# Mutating a minibinder against a Streptomycetaceae alcohol dehydrogenase domain protein

The target is an alcohol dehydrogenase catalytic domain-containing protein from Streptomycetaceae.

Target sequence: MKAIVISAHGGPEVLTVTELPDPVPTDGEVLIRVKAFGLNHAEAYMRSGAWGQVAAVPGIECAGLVEADPSGTLAAGTKVVAILGGMGRTRNGSYAELVTVPAANVAAV

Starting binder sequence: DDDVEVVPFQKKGVDILFVKTKKGIRIFILTVGATKEELAEVVKDYQENEKEYYKEAEKLFEKYKDKWKEYKKIFYSKIFNN

The predicted pose of the binder on its target:
């Protein structure tokens, strides 16, 4: 899947479109097909390196459709929003076609 | 969720949604109708020109404050029904 990736610390030019493996949700995670993602002031700091550890794919929030939920709680195609849960920091974030997010950070709309 | 105000914006061919919440203005970009390269260009533009995005949002919220429910429905469809 295509994602917007931080290739190096620096200015906005380090953001590149990159082909990555499709993420696979584990137990307790939901796989979301991203239809909209949030732009956030904090993401500029992450790109610059000021925040220390960040994921290659930024973005801390999104809206989209459930692609898969291993728990079976949310059916595929369910309309959801997701925020935080490590997106853009400890896991690849929402600037991508697909994202995995802890179920606790996902809400049906 | 029903209490949030929304207004549309477009830049560089990408649909943008401004959302007025209790905590401030949130900005979302829609993936429908845009390439990943176009999305990346808007992300870069936002990071270079953040203050201009928020200034534009404030103007649009004043201009369209009586129409935000209509826009909310349109953008819900664009996000979830495509």
């Amino acid at each position: 899947m295509k994602a917007i990736v931080i290739s190096a610390h620096g200015g906005p030019e380090v953001l590149t479109v990159t082909e990555l493996p499709d993420p696979v949700p584990t137990d307790g995670e939901v796989l979301i097909r991203v239809k909209a993602f949030g732009l956030n002031h904090a993401e500029a700091y992450m790109r610059s390196g000021a925040w220390g550890q960040v994921a290659a794919v930024p973005g801390i929030e999104c809206a989209g459709l459930v692609e898969a939920d291993p728990s079976g709680t949310l059916a595929a195609g369910t309309k959801v929003v997701a925020i935080l849960g490590g997106m853009g920091r400890t896991r690849n974030g929402s600037y991508a076609e697909l994202v995995t997010v802890p179920a606790a950070n996902v809400a049906a709309v | 969720d029903d209490d949030v105000e929304v207004v549309p914006f477009q830049k560089k061919g990408v649909d943008i949604l401004f959302v007025k919440t209790k905590k401030g203005i949130r900005i979302f970009i829609l993936t429908v109708g845009a390439t990943k390269e176009e999305l990346a260009e808007v992300v870069k533009d936002y990071q270079e020109n953040e203050k201009e995005y928020y200034k534009e949002a404030e103007k649009l919220f004043e201009k369209y404050k009586d129409k935000w429910k209509e826009y909310k429905k349109i953008f819900y469809s664009k996000i979830f029904n495509n």

Every structure and binding verdict here comes from computation, not experiment.

## 1. Binder positions 1 and 48

Problem: Is D1I/E48Q a predicted gain, a loss, or neutral for binding?

Solution: Neutral. Binder position 1, in a loop, makes no lasting target contact with either side chain. In the first helix, Q48 rests against target P12 just as E48 does, so that contact does not appear to need a charge. The starting design remains the baseline.

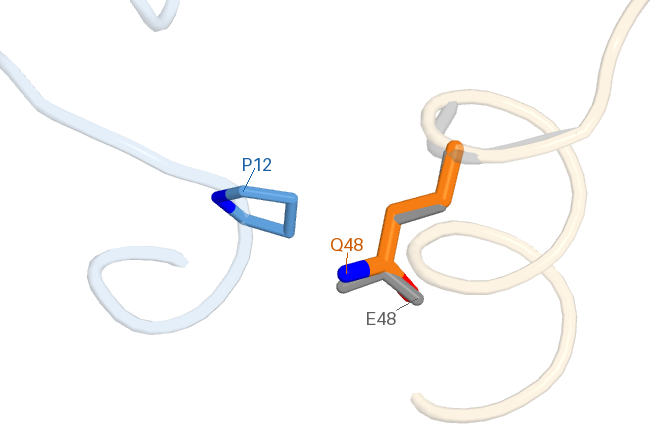
E48Q beside target P12, with the old side chain gray, the new one orange and target residues blue. These views use one predicted model apiece and draw its polar contacts as dashes; only those that persist from model to model count as bonds in the text.

## 2. Binder positions 48 and 50

Problem: After E48Y/E50T, is the binder expected to bind more or less avidly?

Solution: Apparently neither. Y48 keeps the contact with target P12 and adds a hydrogen bond to target E13. Further along the helix, the shorter T50 still touches target H41 but loses its hydrogen bond there. The changes may offset each other, or both may matter little. The baseline stands.

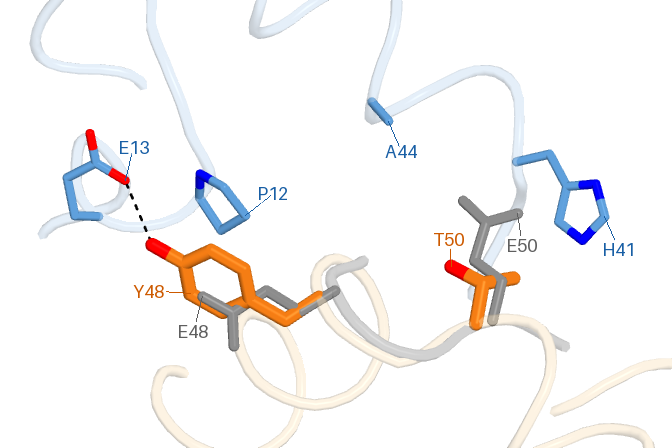
E48Y/E50T with target P12, E13, H41 and A44.

## 3. Binder positions 31 and 46

Problem: Does T31V/Y46F weaken or strengthen the predicted association?

Solution: It does neither. Each mutation removes a hydroxyl and its hydrogen bond to the target backbone, at K35 for loop residue 31 and at H41 for helix residue 46. V31 retains its backbone pairing with target K35, and F46 still lies against target L39 and N40. Both hydroxyls seem dispensable, and the baseline is unchanged.

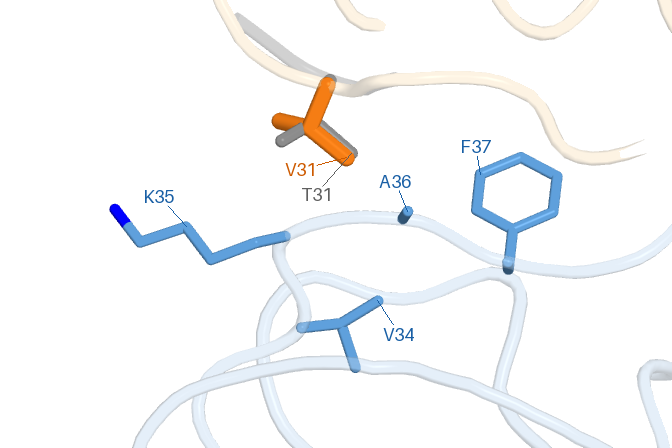
T31V with target V34, K35, A36 and F37.

## 4. Binder positions 26 and 28

Problem: Should R26Y/F28V be labelled a predicted gain, loss, or neutral change?

Solution: A loss. Both positions lie on the binder's third strand, which pairs with the target backbone. Y26 gives up the arginine's salt bridge to target E61 and finds no stable replacement. F28 covers target F37, G38 and E61, whereas the small V28 only grazes the surface. Lost charge pairing, lost packing or both could be responsible. The variant is dropped.

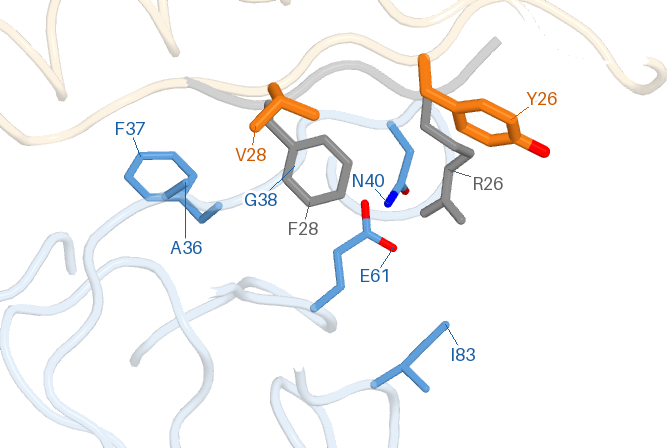
R26Y/F28V with target A36, F37, G38, N40 and E61.

## 5. Binder positions 27 and 80

Problem: With I27E/F80I, is modelled binding more or less avid?

Solution: Much less avid, it seems. On the strand, E27 keeps the backbone hydrogen bond to target L39 but sets a charge against that nonpolar side chain. In the second helix, F80 spans target A63, G64, K79 and V109, while I80 reaches only K79. Either change could be costly, and neither is carried forward.

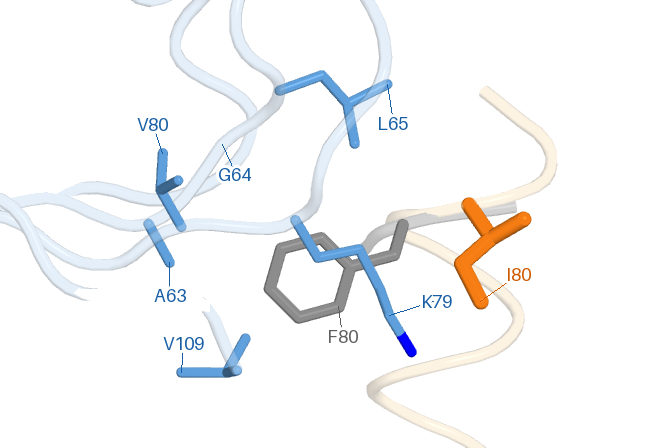
F80I with target A63, G64, K79 and V109.

## 6. Binder positions 28 and 31

Problem: Is F28W/T31S predicted to weaken or strengthen the association?

Solution: Neither. W28 retains the phenylalanine's contacts and extends to target A36, C62 and A63. S31 keeps the backbone pairing with target K35 but loses its side-chain hydrogen bond and its contact with target F37. There appears to be room for a larger ring at position 28, though the pair brings no net benefit. The baseline stays.

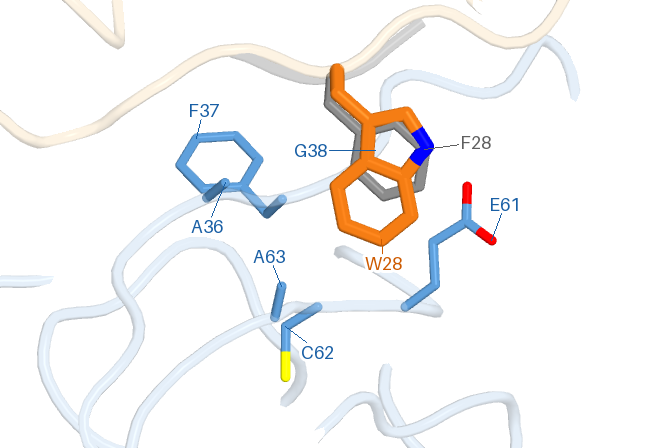
F28W with target A36, F37, G38, E61, C62 and A63.

## 7. Binder positions 43 and 76

Problem: Gain, loss, or neutral: what is the prediction for V43A/Y76R?

Solution: Neutral. In the first helix, V43 sits against target F37 and Y95, while A43 hardly reaches the target. In the second, R76 replaces a ring resting on target K79 with a positive charge close to that lysine. Both changes look unfavorable, so the contacts do not explain this tolerance. The baseline is retained.

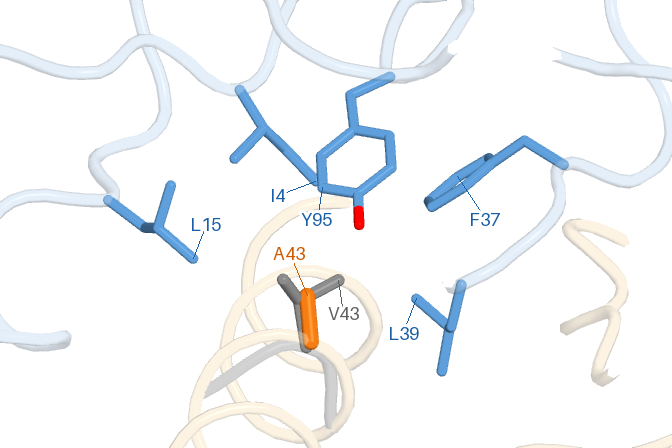
V43A with target I4, L15, F37, L39 and Y95.

## 8. Binder positions 32 and 46

Problem: After V32I/Y46H, should we expect more or less avid binding?

Solution: Predicted binding looks unchanged. Loop residue 32 only brushes target K35 as either valine or isoleucine. H46 keeps the contact with target L39 but loses the tyrosine's contacts with target N40 and H41. Together with variant 3, this suggests that several kinds of ring can serve at position 46. The baseline holds.

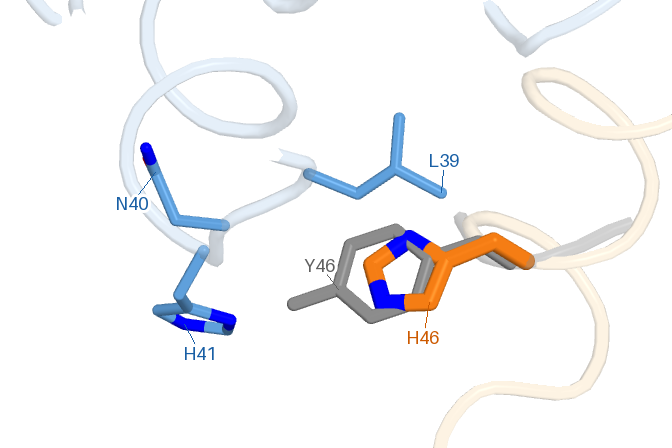
Y46H with target L39, N40 and H41.

## 9. Binder positions 36 and 44

Problem: Does K36I/K44R weaken or strengthen the modelled association?

Solution: It strengthens it. Both residues belong to the first helix. K36 lies against target K2, V17 and E97; I36 trades E97 for target I4. A nonpolar side chain plausibly suits I4 and V17 better, and it removes a positive charge near K2. R44 preserves the lysine's packing on target P12 and L15 and its hydrogen bond to the L15 backbone. The contacts point toward I36, but the mutations are not tested separately. Both enter the baseline.

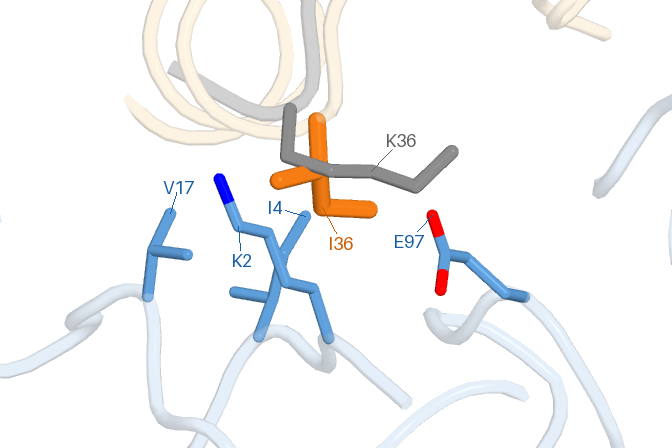
K36I with target K2, I4, V17 and E97.

## 10. Binder positions 31 and 47

Problem: Does T31L/Q47E count as a gain, a loss, or neutral for predicted binding?

Solution: A gain. L31 sheds the threonine's side-chain hydrogen bonds, keeps the backbone pairing with target K35 and reaches target E97. In the first helix, E47 turns the glutamine's hydrogen bond with target R47 into a salt bridge and also touches target P12. Elsewhere, binder I36 reaches target A96 and binder E37 settles against target K2. Charge pairing and closer packing may both contribute. Both mutations join the baseline.

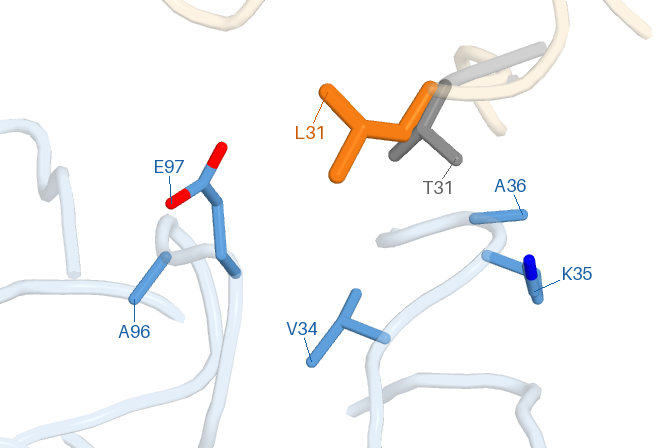
T31L with target V34, K35, A36, A96 and E97.

## 11. Binder positions 31 and 37

Problem: After L31I/E37Y, is the binder predicted to bind more or less avidly?

Solution: Far less avidly. I31 keeps its backbone pairing but shifts from target E97 toward V34 and F37. In the first helix, the baseline's E37 forms a salt bridge with target K2 and touches V17; Y37 retains only the V17 contact. The missing bridge is a plausible cause, although the branched isoleucine may also disturb the loop. The baseline keeps L31 and E37.

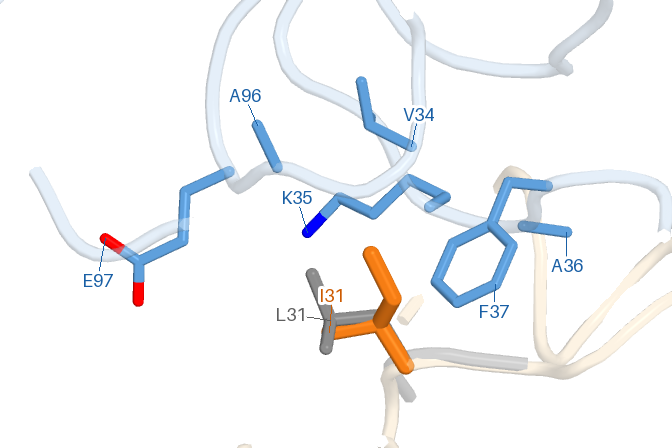
L31I with target V34, K35, F37 and E97.

## 12. Binder positions 29 and 39

Problem: Is I29E/L39R expected to weaken or strengthen the association?

Solution: It weakens it sharply. Strand residue I29 and helix residue L39 of the binder both lie against target F37, and I29 also touches target L39. E29 and R39 preserve those contacts, and the backbone pairing survives. What changes is the chemistry: charged groups now occupy a nonpolar patch, probably at the cost of shedding their bound water. The variant is set aside.

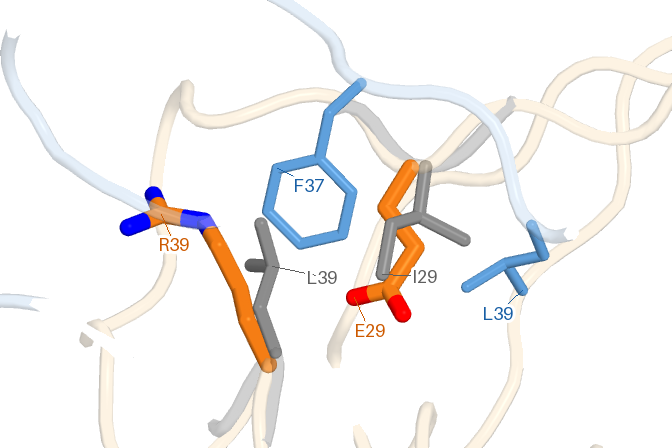
I29E/L39R with target F37 and L39.

## 13. Binder positions 29 and 30

Problem: How should I29T/L30F be labelled for predicted binding: gain, loss, or neutral?

Solution: A large loss. T29 adds a hydrogen bond to the backbone of target F37 but no longer packs against that residue. Next along the strand, L30 sits on target A36, whereas the bulkier F30 makes only glancing contact. As in variant 12, a more polar residue at 29 accompanies a steep decline, though each time a second mutation may share the blame. The baseline stands.

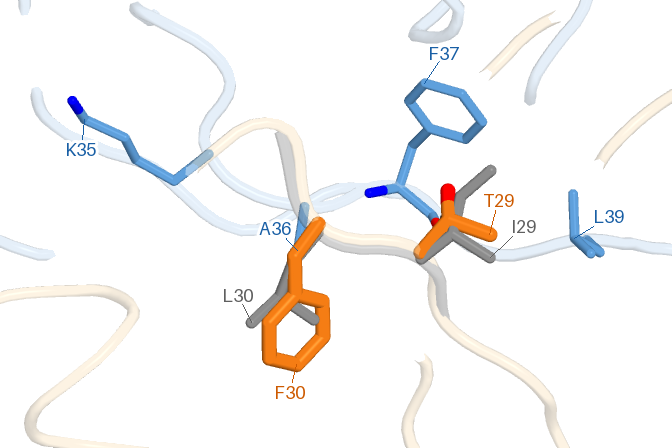
I29T/L30F with target K35, A36, F37 and L39.

## 14. Binder positions 46 and 47

Problem: With Y46F/E47L, does the modelled binder bind more or less avidly?

Solution: Less avidly, it seems. F46 stays on target L39 but loses the hydrogen bond to the target H41 backbone. L47 touches target P12 and M46 but cannot form the salt bridge with target R47. Since Y46F is tolerated in variant 3, on an earlier baseline, the lost bridge is the likelier cause. Neither mutation is kept.

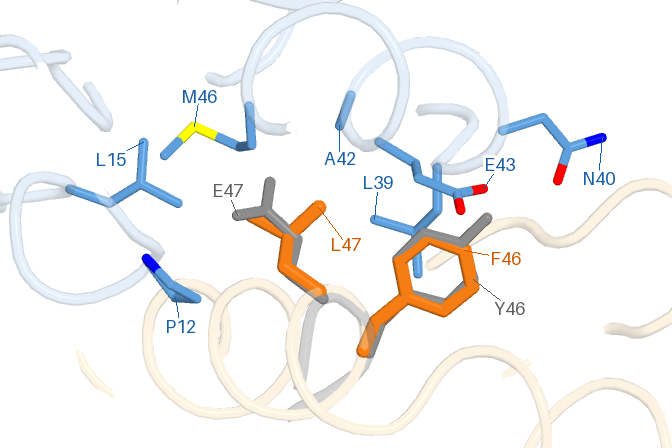
Y46F/E47L with target P12, L39, N40, E43 and M46.

## 15. Binder positions 28 and 80

Problem: Does F28W/F80I weaken or strengthen the computed association?

Solution: It weakens it. W28 again broadens the strand's contacts, adding target A36 and C62. I80 again touches only target K79, leaving A63, G64 and V109 behind. F28W is tolerated in variant 6, while both variants containing F80I fall back, suggesting that position 80 needs the reach of a ring. The baseline is unchanged.

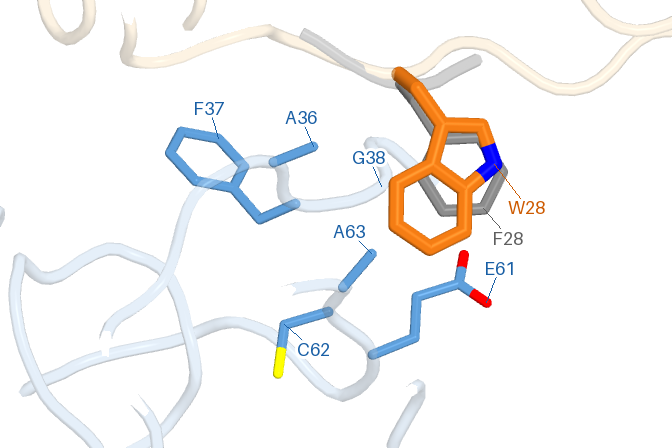
F28W with target A36, F37, G38, E61 and C62.

## 16. Binder positions 36 and 44

Problem: Is I36M/R44S a gain, a loss, or neutral in the prediction?

Solution: Neutral. M36 covers the same target residues as isoleucine: K2, I4, V17 and A96. S44 loses the arginine's contact with target P12 and its hydrogen bond to the target L15 backbone. This fits the idea that nonpolar character at 36 matters more than a long basic side chain at 44. The baseline keeps I36 and R44.

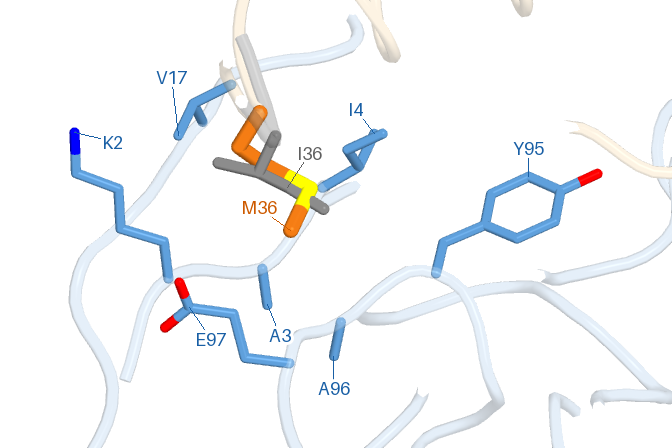
I36M with target K2, I4, V17 and A96.

## 17. Binder positions 50 and 80

Problem: After E50R/F80Y, is predicted binding more or less avid?

Solution: More avid, it seems. Despite its reversed charge, R50 packs against and hydrogen-bonds to target H41 just as glutamate does. Y80 loses target A63 but keeps a ring against G64, K79 and V109, and it adds a hydrogen bond to the backbone of target V80. That bond is an appealing explanation, although R50 may also contribute. Both mutations enter the baseline.

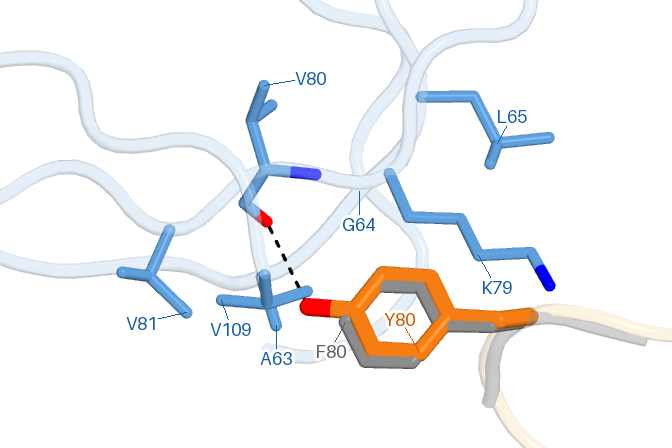
F80Y with target A63, G64, K79, V80 and V109.

## 18. Binder positions 37 and 79

Problem: Does E37I/I79V weaken or strengthen the predicted association?

Solution: It weakens it greatly. I37 keeps the contact with target V17 but loses both the packing and the salt bridge with target K2. In the second helix, I79 rests on target A36, which the shorter V79 scarcely reaches. The echo of variant 11 implicates the K2 bridge, though neither variant isolates it. The baseline stays.

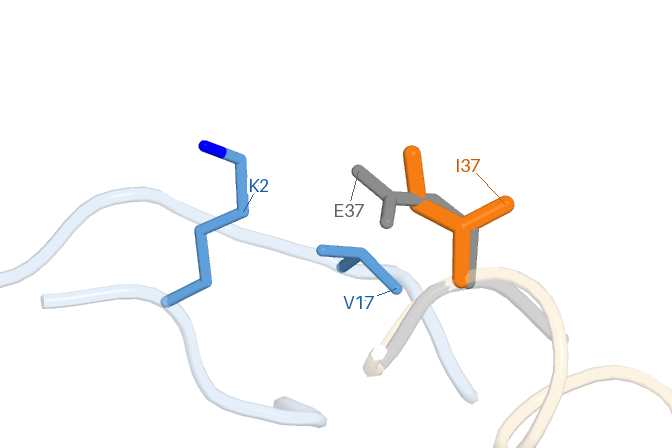
E37I with target K2 and V17.

## What this target wants from a binder

The best design is variant 17, which carries T31L/K36I/K44R/Q47E/E50R/F80Y. It is predicted to bind far better than the starting design, with a confidently modelled interface.

Final binder sequence: DDDVEVVPFQKKGVDILFVKTKKGIRIFILLVGATIEELAEVVRDYEENRKEYYKEAEKLFEKYKDKWKEYKKIFYSKIYNN

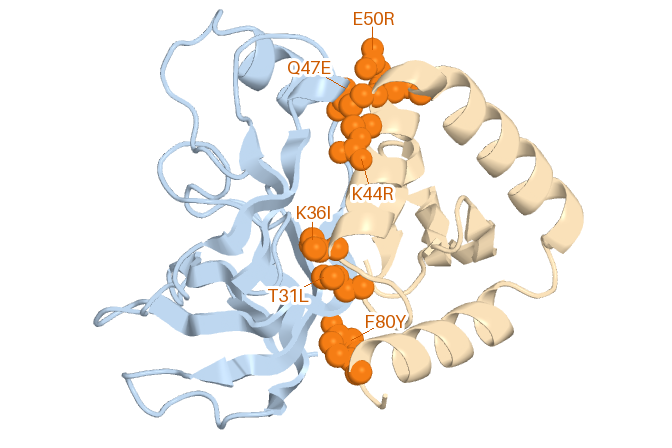
The final complex, with the target pale blue, the binder pale orange and side chains that differ from the start as orange spheres.

The predictions favor a binder whose residues 27, 29 and 31 pair with the backbone of target L39, F37 and K35. Around that pairing they favor nonpolar side chains: isoleucine at binder positions 27, 29 and 79, leucine at 30, 31 and 39, and a large aromatic ring at 28. Binder position 36 suits isoleucine or methionine against target I4 and V17. Position 80 suits an aromatic ring over target G64, K79 and V109, with tyrosine also bonding to the target backbone.

Charges are favored where they have partners: binder R26 with target E61, binder E37 with target K2, and binder E47 with target R47. Binder positions 1, 32, 43, 44, 46, 48, 50 and 76 appear more forgiving of the substitutions tried.

Because every variant pairs two mutations, these assignments remain inferences. The predictions argue against breaking those salt bridges, placing charged or polar side chains against target F37 and L39, swapping a bulky ring into binder position 30, or shrinking binder residues 28, 79 and 80.